# A minibinder against an Azospirillum killer protein

A leucine on a target helix, flanked by arginines and an aspartate, offers a greasy foothold amid charged side chains. It belongs to the plasmid maintenance system killer protein from Azospirillum, approached here by an 88-residue minibinder.

Target sequence: MAILSFADNRLEHLYRTEECPDIGADLRARILLALDRLNVVSHLQELKLPRSLRLSKDHREPNRFRIHVKDATWISFVWQHPDCLEVRLE

Starting binder: DAIRRVARDDRSLRRLQKYAETAIEYKRRRNRRGGRSSSSSSDDDDDDDEDFIVITIIIVISFPDRLDEDKFATLSAPLALLLSLLSQ

That leucine, the target's Leu33, meets Tyr19 from the binder's first helix and Phe52, Ile55 and Ile59 from its second. All structures and changes in binding here are predictions, not measurements. Each mutant carries replacements in the binder and is compared with the current lead, initially the starting design.

## Arg15Gln + Phe52Asn

The modelled interaction gets much weaker. In the lead, Arg15 forms salt bridges with the target's Glu18 and Asp36, while Phe52 rests against its Ala29, Arg30 and Leu33. The mutant has no reliable placement, plausibly because neutral amides supply neither the charge nor the broad hydrophobic face.

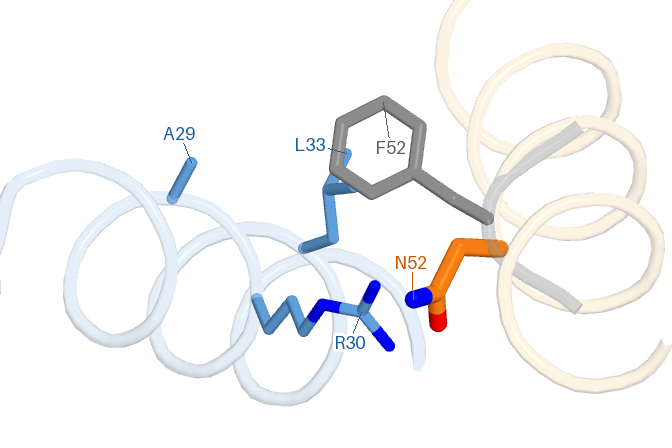
Phe52Asn beside Ala29, Arg30 and Leu33, with the old side chain gray, the new one orange and target residues blue. In every panel, a dashed line is a polar contact in that particular model; a bond that most other predictions lack is treated as absent in the text.

## Arg15Tyr + Ile55Tyr

This pair greatly weakens the modelled interaction. Tyrosine cannot reproduce Arg15's salt bridges, and its ring may fit poorly where Ile55 nestles among the target's Leu33, Arg37 and Pro50. The binder's position becomes uncertain, and either replacement could be responsible.

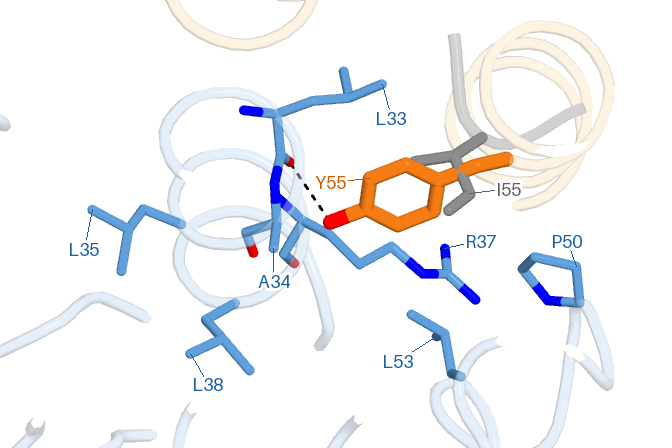
Ile55Tyr among target residues including Leu33, Arg37 and Pro50.

## Arg15Gln + Phe52Gln

Again the predicted interaction is far weaker, with no dependable pose. Glutamine at 52 is longer than asparagine but still brings a polar end toward the target's Leu33, and position 15 still lacks its charge.

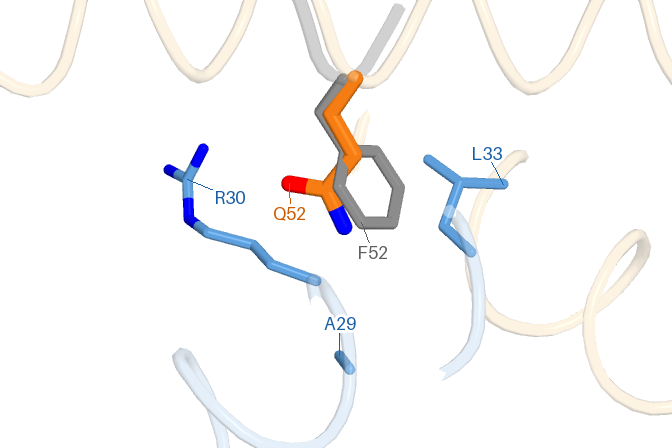
Phe52Gln beside the target's Ala29, Arg30 and Leu33.

## Asp49Glu + Phe52Leu

The modelled interaction weakens sharply. Asp49, on the second helix, pairs with the target's Arg30; glutamate keeps that charge, and leucine keeps position 52 hydrophobic. Yet the mutant finds no convincing placement, suggesting that shape matters as well as chemical class.

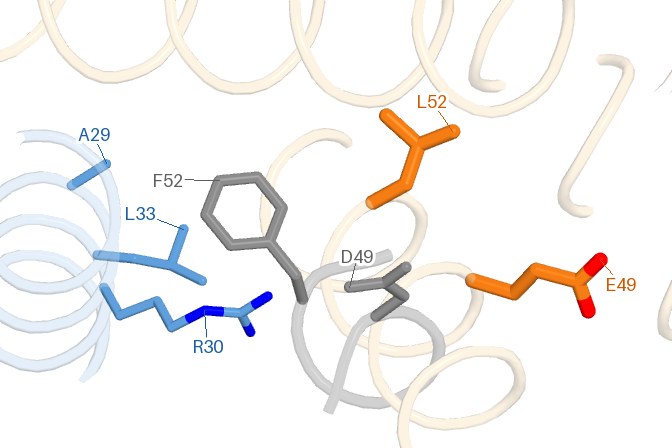
Phe52Leu and Asp49Glu laid onto the earlier pose, near the target's Ala29, Arg30 and Leu33.

## Tyr19Phe + Phe52Trp

A much weaker modelled interaction results. Tyr19 lies against the target's Leu32, Leu33 and Asp36, hydrogen bonding to Asp36 and the leucines' backbone. Phenylalanine lacks its hydroxyl, while tryptophan may be too bulky at 52. With the pose unresolved, both explanations remain tentative.

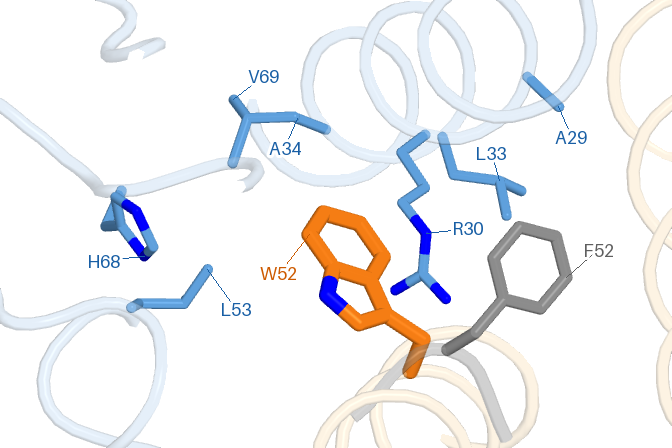
Phe52Trp among target residues including Arg30, Leu33, Leu53 and His68.

## Tyr26Leu + Phe52Gln

The modelled interaction gets weaker. Leucine cannot make the hydrogen bond from the first helix's Tyr26 to the target's Asp26, and glutamine again removes the ring at 52. No trustworthy arrangement emerges to separate their effects.

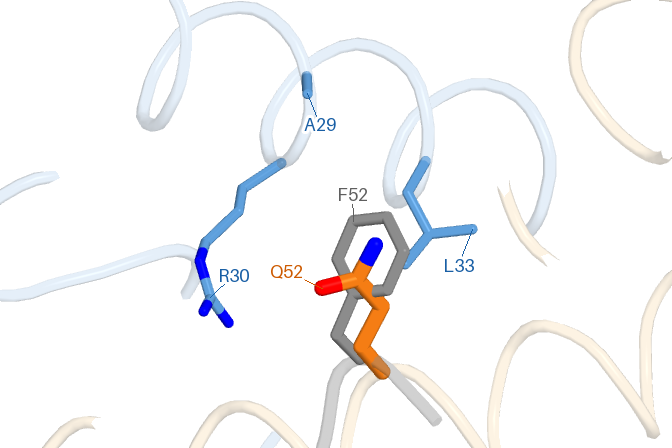
Phe52Gln next to the target's Ala29, Arg30 and Leu33.

## Ser12Leu + Asp49Leu

The modelled interaction gets stronger. Ser12, on the first helix, has no consistent partner, whereas leucine reaches the target's Asp36. Leu49 gives up the salt bridge to Arg30 and finds no steady substitute.

Elsewhere, Tyr26 loses its hydrogen bond, and the binder's Asp48 no longer sits near the target's like-charged Asp71. Added packing and reduced repulsion may outweigh the losses. Both replacements enter the current lead.

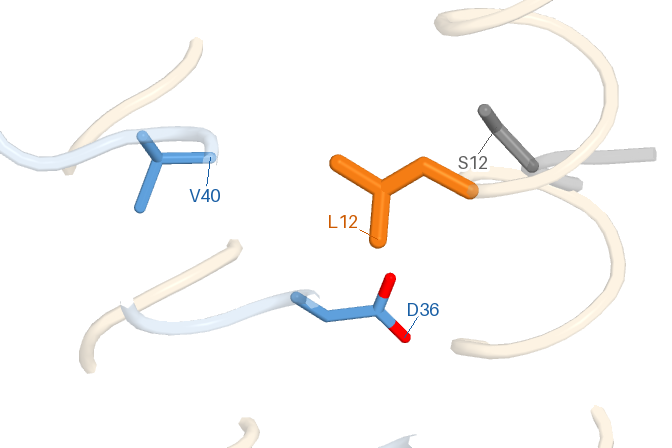
Ser12Leu near the target's Asp36 and Val40.

## Asp48Ala + Phe52Gln

This mutant's modelled interaction is weaker. Asp48, on the second helix, now forms salt bridges with the target's Arg30 and Lys70, whereas alanine only grazes Arg30. Gln52 keeps Leu33 but loses the ring's contacts with Ala29 and Arg30. Both losses probably contribute.

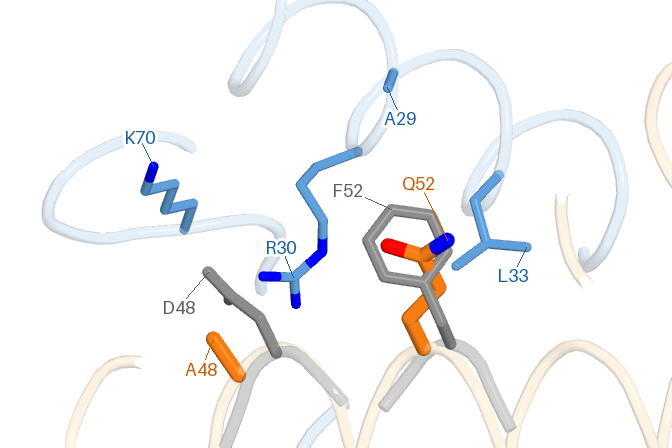
Phe52Gln and Asp48Ala with the target's Ala29, Arg30, Leu33 and Lys70.

## Ile58Trp + Ser62Val

The predicted interaction becomes far weaker. Late in the second helix, Ile58 leans on the target's Arg37 and Ser62 on its Val40. Both replacements add bulk, which may crowd this edge, although the mutant's placement is too uncertain to show a clash.

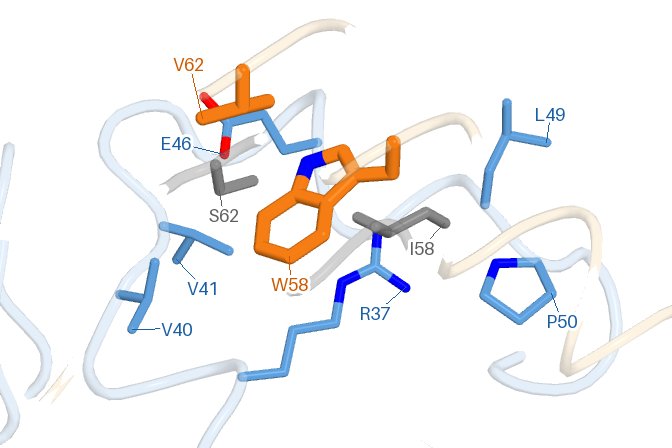
Ile58Trp and Ser62Val near target residues including Arg37, Val40 and Pro50.

## Asp1Ser + Ile59Ala

Here the modelled interaction strengthens. Neither residue at the binder's N-terminus holds a steady contact. Ile59 touches the target's Asp36, Arg37 and Val40, while alanine keeps only Val40.

The binder also shifts: Asp48 settles against the target's Ser52, Leu49 reaches Arg30, and Phe52 trades Arg30 for Ala34. Asp51 loses its hydrogen bond to Ser52, and Ile55 leaves Leu33. A smaller residue at 59 may let the helix seat better, though it is not tested alone. This mutant becomes the current lead.

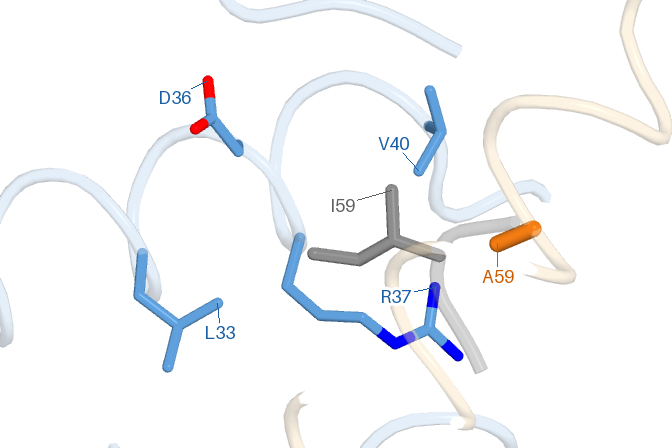
Ile59Ala facing the target's Leu33, Asp36, Arg37 and Val40.

## Arg11Gln + Phe52Leu

The modelled interaction is much weaker. Arg11, on the first helix, only brushes the target's Arg16 and Glu18, and glutamine gains a hydrogen bond to Arg16's backbone. However, Phe52 now spans the target's Leu33, Ala34, Arg37, Pro50 and Leu53, and leucine retains only Leu33.

The pose moves, taking Tyr19's hydrogen bond to Leu32 with it. An underfilled hydrophobic pocket probably outweighs the new polar contacts, which include an Asp48 salt bridge to Arg30.

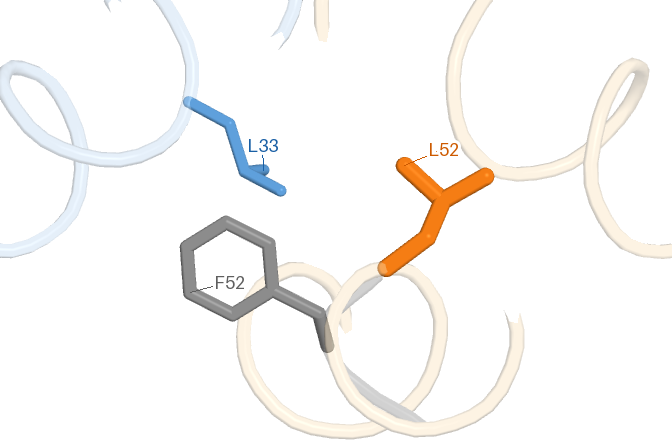
Phe52Leu beside the target's Leu33, with the old binder laid onto the new pose.

## Asp48Pro + Leu49Phe

These replacements leave the modelled interaction far weaker. Asp48 touches the target's Pro50 and hydrogen bonds to its Ser52 backbone; proline merely rests against Ser52. Phe49 adds Leu33 to the existing Arg30 contact, but the binder shifts, separating Ile55 from Arg37 and Thr56 from Asp36. Losing the polar anchor or accommodating the ring could drive that movement.

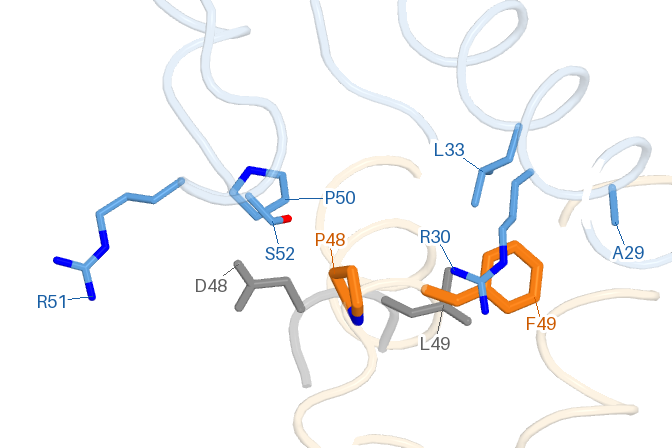
Leu49Phe and Asp48Pro near target residues including Arg30, Leu33, Pro50 and Ser52.

## Leu12Val + Arg66Lys

The modelled interaction weakens considerably. Valine, like Leu12 in this lead, only skims the target's Asp36. Arg66, in the loop after the second helix, hydrogen bonds to the backbone of the target's Met1 and Asn39; here lysine keeps only the packing against Val40. The binder's Arg14 also loses its salt bridge to Glu18. These lost polar contacts may explain the decline, but cannot be pinned on either replacement alone.

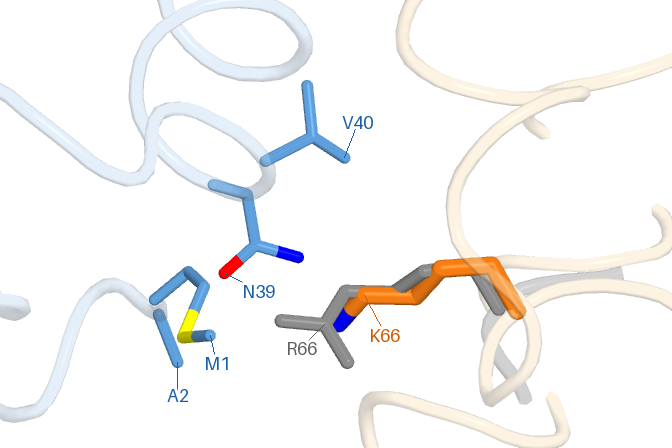
Arg66Lys beside the target's Met1, Ala2, Asn39 and Val40.

## Arg14Pro + Val60Glu

The predicted interaction is far weaker, and the pose is undetermined. Proline removes Arg14's salt bridge to the target's Glu18 and may distort the first helix. On the second, glutamate puts a charge where Val60 meets the target's hydrophobic Val40.

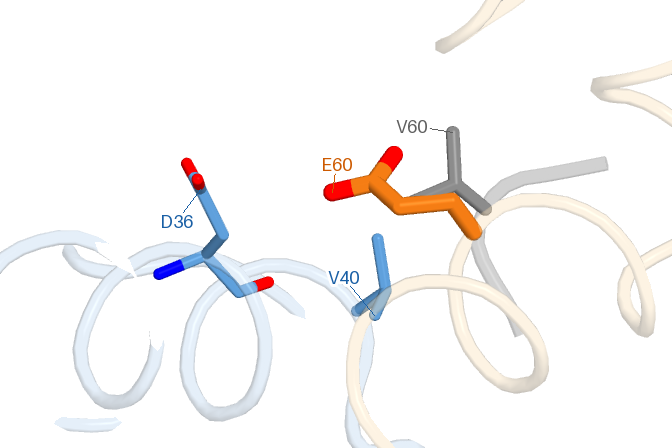
Val60Glu laid onto the earlier pose, near the target's Asp36 and Val40.

## Ile53Pro + Thr56Pro

A large weakening of the modelled interaction follows. Ile53 contacts the target's Leu33, and Thr56 lies across Leu33, Asp36 and Arg37. Prolines lack the backbone NH that holds a helix together, so this pair probably disrupts the second helix. No credible pose remains.

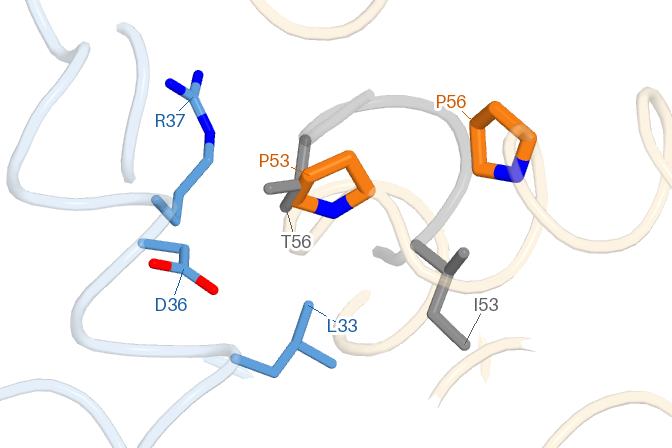
Thr56Pro and Ile53Pro laid onto the earlier pose, facing the target's Leu33, Asp36 and Arg37.

## Phe63Leu + Arg66Lys

The modelled interaction grows stronger. In the loop, Leu63 preserves phenylalanine's contacts with the target's Met1 and Val40. This time Lys66 keeps the backbone hydrogen bonds to Met1 and Asn39, and lies against Asn39 as well as Val40. Lysine's effect thus seems to depend on its companion replacement, and the smaller leucine may give it room. Both are carried forward.

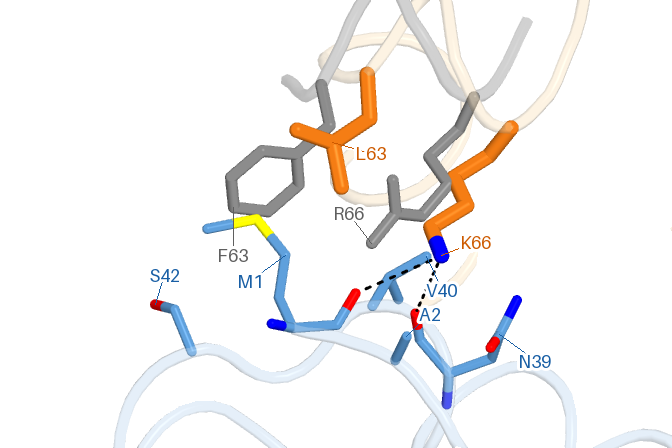
Arg66Lys and Phe63Leu near target residues including Met1, Asn39 and Val40.

## The final design and the target's preferences

The best design overall combines Asp1Ser, Ser12Leu, Asp49Leu, Ile59Ala, Phe63Leu and Arg66Lys. Its modelled interaction is far stronger than the starting design's, and its interface is confidently predicted.

Final binder: SAIRRVARDDRLLRRLQKYAETAIEYKRRRNRRGGRSSSSSSDDDDDDLEDFIVITIIAVISLPDKLDEDKFATLSAPLALLLSLLSQ

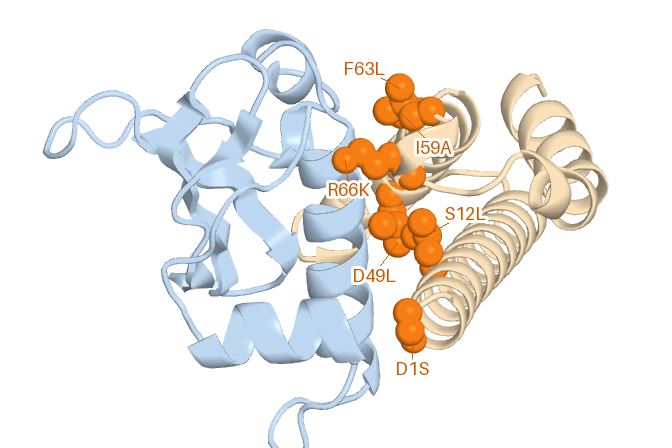
The whole final complex, with the target pale blue, the binder pale orange and side chains that differ from the start as orange spheres.

The predictions favor a hydrophobic center around the target's Leu33, built from the binder's Phe52, Ile53, Thr56 and Tyr19, with Ile55 against Arg37. Every mutant replacing Phe52 fares worse, although each carries another replacement too.

Around that center, they favor complementary polar groups: Arg14 and Arg15 for the target's Glu18, Arg15 and the Tyr19 hydroxyl for its Asp36, Asp46 for its Arg30, and Asp48 for its Ser52. Near the target's Val40, modest hydrophobic side chains suit binder positions 59, 60 and 63, with Lys66 bonding to nearby backbone.

The changes to avoid, judging from these paired replacements, are prolines in the contacting helices, extra bulk at 55, 58 and 62, a charge at 60, and loss of the charge at 15 or the phenyl ring at 52.